Biochemist: The target is a bacterial DUF3168 domain-containing protein, or possibly one domain of it, and the starting design is a 63-residue minibinder.

Target: MNPKLAKWETRLHKLVREIDHHLENRYGDVWPLHPSRPKRGAAANPQYDGLFRVTAAFSAGYGSHLGPGYIVQIEIVTLSKVPADIREKIEQEAVDMLRAGLPEAFPGRELSVERDGPVFKIFGDLSID

Starting binder: SLFDYLLEIFGDPRLQRIIERQGNNLEKVIKYLEELKEVFNMSDELYEIIKQRAIRVYKKMQQ

Where does the binder sit?

Structural biologist: Against the end of a target helix carrying Arg26 and Tyr27, the following loop from Asp29 to Pro32, and a neighbouring stretch from Lys81 to Lys89. All structures and binding changes here are computed predictions, not observations.

Biochemist: Does the Q22R variant hold onto the target as well as the starting binder?

Structural biologist: Yes, and it is predicted to hold even better. Gln22, in binder helix 2, has no steady target contact, whereas the longer, positive arginine forms a salt bridge with target Asp29. Binder Arg17 gives up its own bridge to that aspartate, and binder Phe10 settles against target Val30. This variant becomes the working design.

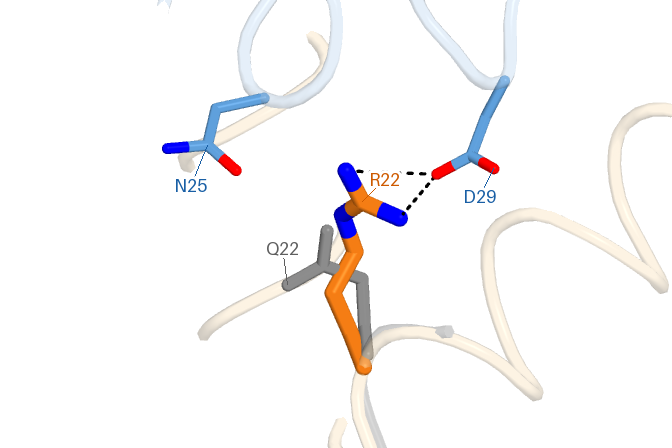
Q22R beside target Asn25 and Asp29, with the old side chain gray, the new one orange and target residues blue. Only one of the repeated predictions is pictured each time, with dashes for its possible hydrogen bonds; only those that persist from model to model count as bonds in the text.

Biochemist: Weaker or stronger with R14M?

Structural biologist: Weaker, in the prediction. Arg14, in binder helix 2, hydrogen-bonds to the target's Asp29 backbone and lies against its Val30 and Pro32. Methionine keeps only the Val30 contact and cannot donate that bond. Binder Arg17 picks up the backbone bond, apparently without compensating, and binder Phe10 leaves Val30. Arg14 stays.

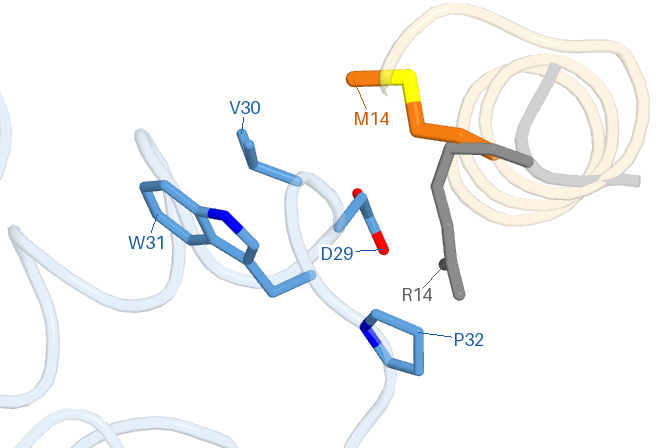
R14M with target Asp29, Val30, Trp31 and Pro32.

Biochemist: How does L36Y compare with the working design?

Structural biologist: It is expected to match it. Leu36, in binder helix 3, touches target Val30. Tyrosine also reaches target Arg26 and Tyr27 and bonds to the Arg26 backbone, but binder Tyr32 loses its bond to that same backbone. The gains and losses may simply cancel, and Leu36 is kept.

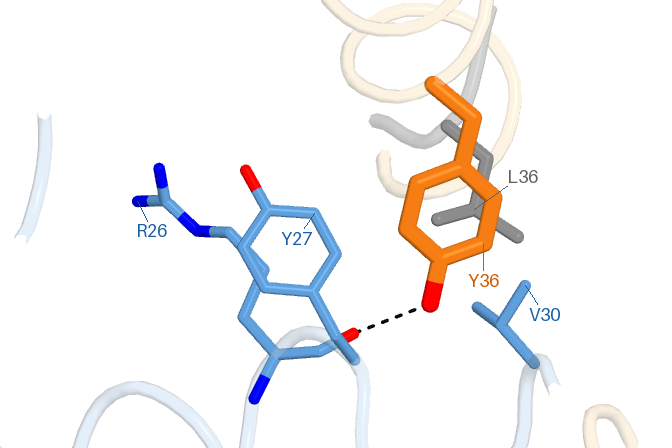
L36Y with target Arg26, Tyr27 and Val30.

Biochemist: Does the binder hold on as well with F10L?

Structural biologist: Just about as well, as modelled. Phe10, in the loop after binder helix 1, rests on target Val30, which leucine only grazes. Binder Ile9 meanwhile shifts from Val30 to target Trp31. A smaller hydrophobic side chain seems tolerable, but the substitution is not carried forward.

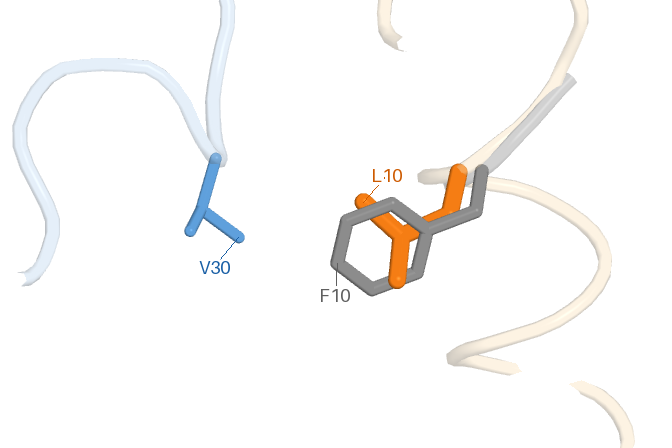
F10L with target Val30.

Biochemist: Is binding weaker or stronger with Y32E?

Structural biologist: Predicted to be much weaker. Tyr32, in binder helix 3, donates a hydrogen bond to the backbone of target Arg26. With glutamate, no reliable bound arrangement emerges. My inference is that a carboxylate both fails to donate that bond and repels nearby target Asp29. The working design is unchanged.

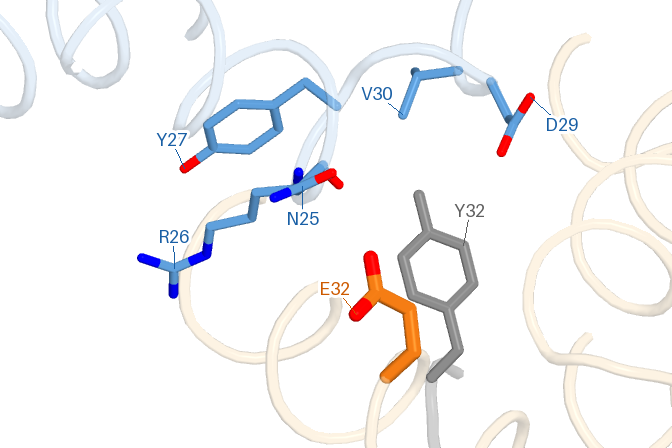
Y32E with target Asn25, Arg26, Tyr27, Del29's neighbour Val30, and Asp29.

Biochemist: How do you rate E35Y against the working design?

Structural biologist: It probably underperforms. Glu35, in binder helix 3, forms a salt bridge with target Arg26. Tyrosine lies against target Arg26 and Tyr27 and hydrogen-bonds to both, as well as to target Glu93. The charge pair may be worth more than this broader set of neutral contacts, and Glu35 remains.

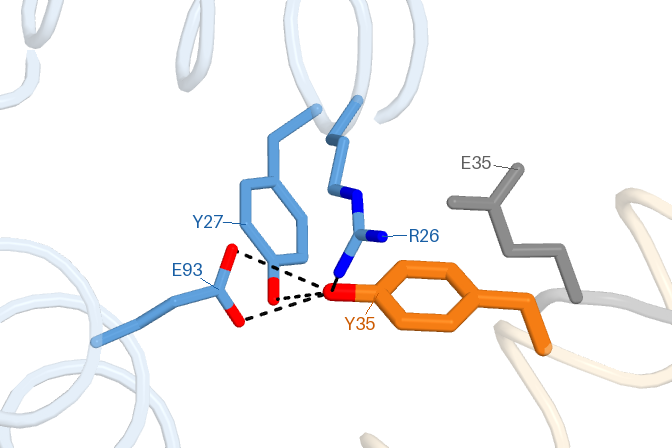
E35Y with target Arg26, Tyr27 and Glu93.

Biochemist: Does the F40I variant keep its grip?

Structural biologist: No, its computed hold is far poorer. Phe40, in binder helix 3, nestles among target Tyr27, Val30, Trp31 and Ile86. Isoleucine reaches only Ile86, and the bridge from binder Glu35 to target Arg26 also goes. The broad ring seems to span a hydrophobic patch that a shorter, branched chain cannot. Phe40 stays.

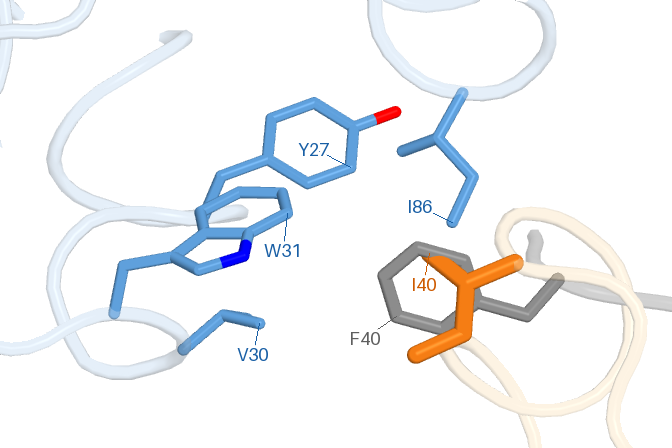
F40I with target Tyr27, Val30, Trp31 and Ile86.

Biochemist: Weaker or stronger with V39I?

Structural biologist: Stronger, by prediction. Val39, in binder helix 3, leans on target Tyr27 and Lys89. Isoleucine keeps Tyr27, reaches target Arg26 and makes a backbone hydrogen bond to Lys89. Its extra carbon plausibly improves the fit, although binder Leu36 and Phe40 lose touch with target Val30 and Trp31, respectively. V39I joins the working design.

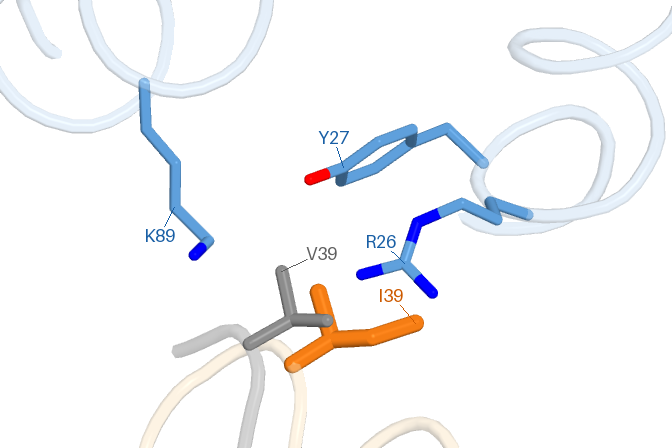
V39I with target Arg26, Tyr27 and Lys89.

Biochemist: How does F40D measure up?

Structural biologist: It probably falls far short. Binder Phe40 now covers target Tyr27, Val30 and Ile86, while the aspartate variant cannot be placed on the target with confidence. Burying a small charged group against that greasy surface is likely to be costly, so phenylalanine is retained.

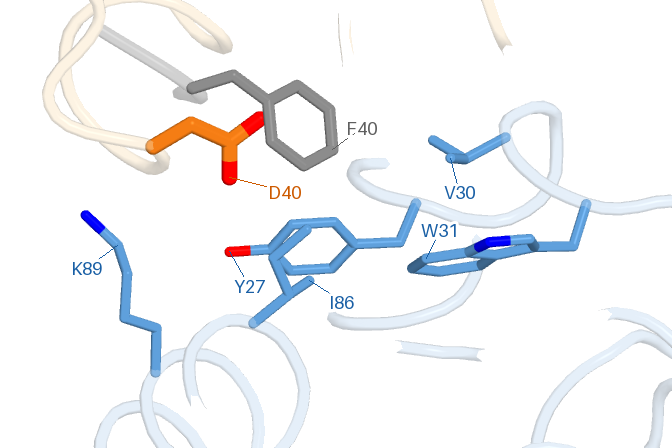
F40D with target Tyr27, Val30, Trp31, Ile86 and Lys89.

Biochemist: Does the R17Y variant hold on as well as before?

Structural biologist: Yes, and better, according to the prediction. Arg17, in binder helix 2, has no lasting target contact in the working design, whereas tyrosine rests against target Asp29. With binder Arg21 and Arg22 already pairing with that aspartate, a ring may offer more than another positive charge. R17Y is carried forward.

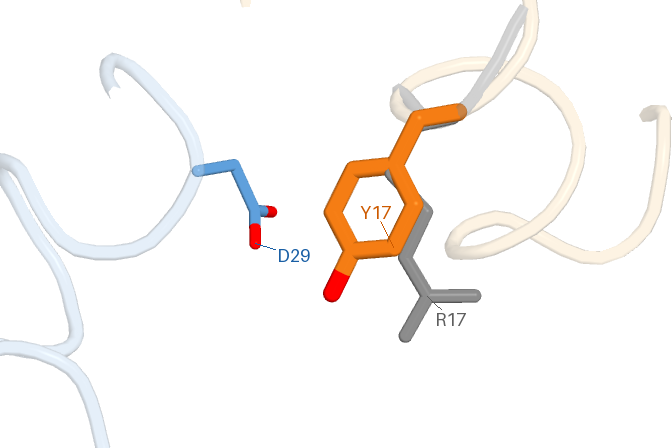
R17Y with target Asp29.

Biochemist: Does R14L weaken or strengthen binding?

Structural biologist: It is predicted to weaken it greatly, leaving no dependable picture of the complex. Binder Arg14 bonds to the target's Asp29 backbone while lying along its Val30 and Pro32. Leucine, like methionine, has no side-chain donor, which suggests that hydrophobic contact alone is insufficient here. Arg14 is kept.

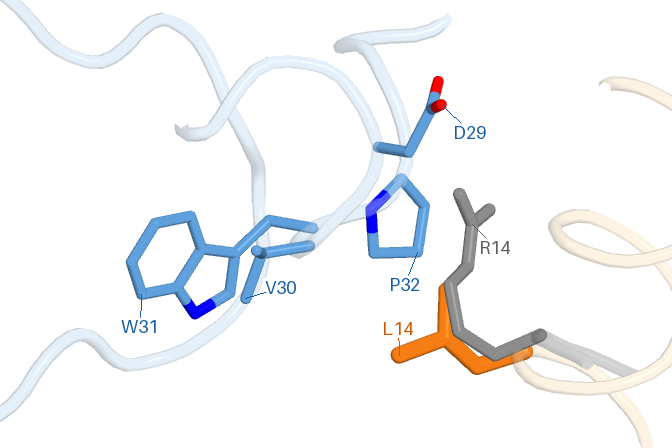
R14L with target Asp29, Val30, Trp31 and Pro32.

Biochemist: How does R21Y fare against the working design?

Structural biologist: It probably underperforms by a wide margin. Arg21, in binder helix 2, bridges to target Asp29 but sits near the like charge of target Arg40. Tyrosine drops the bridge and hydrogen-bonds to Arg40. That looks a reasonable exchange, so the contacts do not readily explain so large a loss. Arg21 remains.

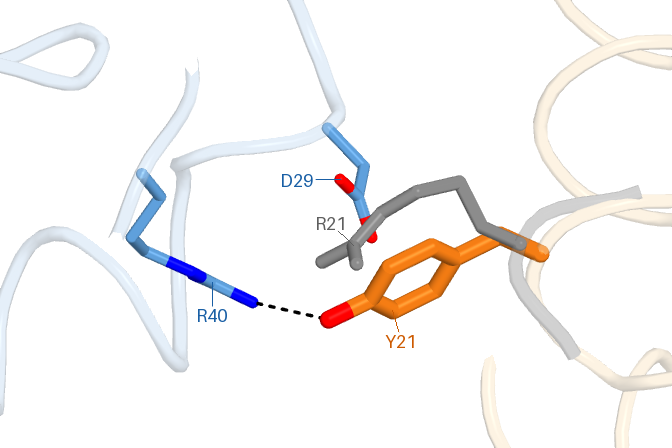
R21Y with target Asp29 and Arg40.

Biochemist: Does the binder hold on as well with F10D?

Structural biologist: No, it is expected to hold far less well. Binder Phe10 contacts target Val30, and with aspartate the binder's placement becomes uncertain. Since leucine is tolerated, the likely trouble is putting a charge where a nonpolar group belongs. The substitution is set aside.

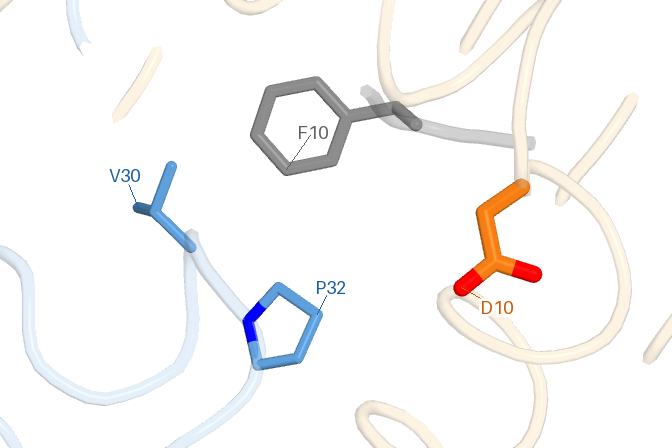
F10D laid onto the earlier design's pose, with target Val30 and Pro32.

Biochemist: Weaker or stronger with Y32R?

Structural biologist: Stronger, as modelled. Binder Tyr32 bonds to the backbone of target Arg26 and now also touches target Asp29. Arginine preserves the backbone bond and forms a salt bridge with Asp29. Binder Ile18 gains contact with that aspartate, while binder Arg21 loses its bridge. Taken with the glutamate result, this suggests a preference for a positively charged donor. Y32R enters the working design.

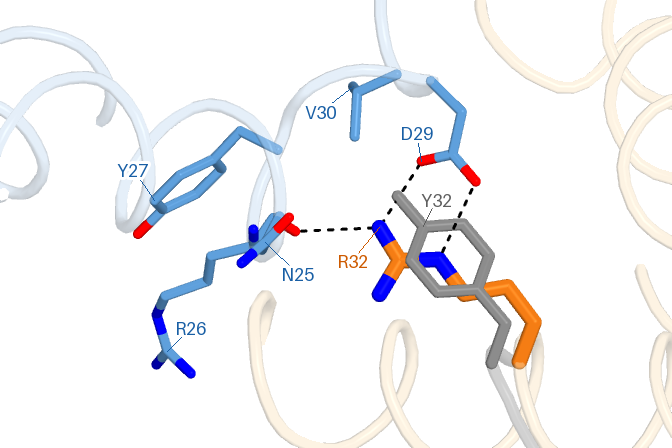
Y32R with target Asn25, Arg26, Tyr27, Asp29 and Val30.

Biochemist: What is your assessment of Y5F?

Structural biologist: It probably matches the working design. Tyr5, in binder helix 1, hydrogen-bonds to the target's Trp31 and Lys81 backbone, and lies against its Lys81, Pro83 and Ile86. Phenylalanine loses the bonds but sits against Trp31, Pro83 and Ile86, so the ring may matter more than the hydroxyl. Tyr5 stays.

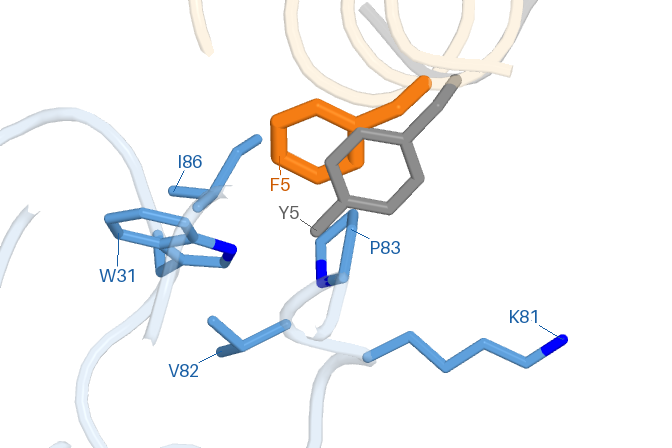
Y5F with target Trp31, Lys81, Val82, Pro83 and Ile86.

Biochemist: Does the F10Y variant hold the target equally well?

Structural biologist: No, its predicted hold is weaker. Tyrosine only brushes target Val30, where phenylalanine rests against it, and binder Arg14 loses its Val30 contact too. As with aspartate, added polarity seems unwelcome at this loop position. Phe10 is retained.

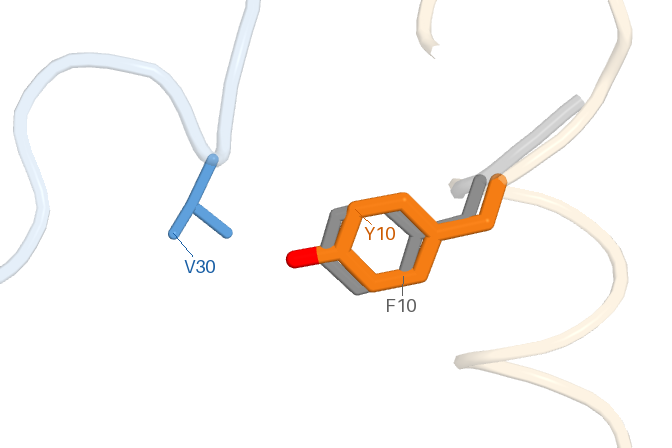
F10Y with target Val30.

Biochemist: Weaker or stronger with D4E?

Structural biologist: Neither, in the prediction. Asp4, in binder helix 1, makes no persistent contact with the target, and nor does glutamate. Lengthening the side chain at the same charge presumably changes little, and Asp4 remains.

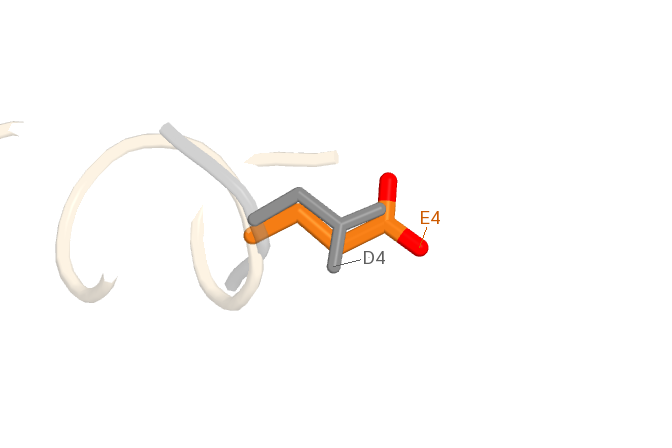
D4E, with no target residue close enough to be drawn.

Biochemist: Which design comes out best overall?

Structural biologist: The one carrying R17Y/Q22R/Y32R/V39I. It is predicted to bind far better than the start, and its interface is modelled with confidence.

Its sequence: SLFDYLLEIFGDPRLQYIIERRGNNLEKVIKRLEELKEIFNMSDELYEIIKQRAIRVYKKMQQ

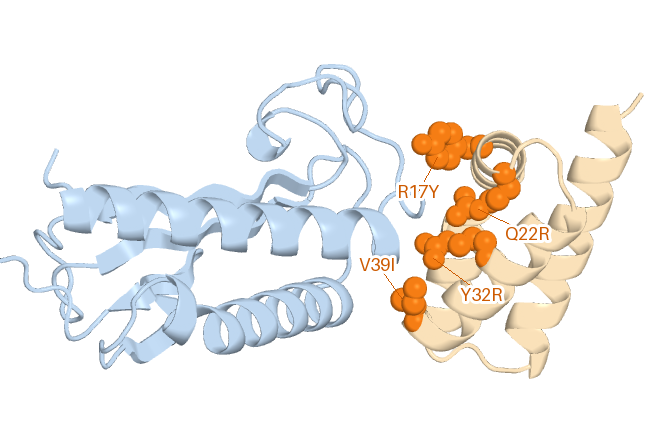
The final complex, with the target pale blue, the binder pale orange and side chains that differ from the start as orange spheres.

Biochemist: So what does this target want from a binder?

Structural biologist: The predictions favor surrounding target Asp29 with positive charge and close packing: arginines at binder positions 22 and 32, and tyrosine at 17. They also favor side chains that donate hydrogen bonds to the target backbone, as binder Arg14 and Arg32 do.

On the hydrophobic surface, they favor binder Phe40 across target Tyr27, Val30 and Ile86, with isoleucine beside it at 39. Binder position 10 does best with a nonpolar residue, phenylalanine or leucine, and position 5 accepts either tyrosine or phenylalanine against target Pro83 and Ile86.

On the binder, they disfavor acidic residues at 10, 32 and 40, tyrosine at 10, isoleucine at 40, and methionine or leucine at 14. They also prefer Arg21 and Glu35 to tyrosine, even though tyrosine makes new hydrogen bonds in both places. Added contacts do not by themselves mean better predicted binding.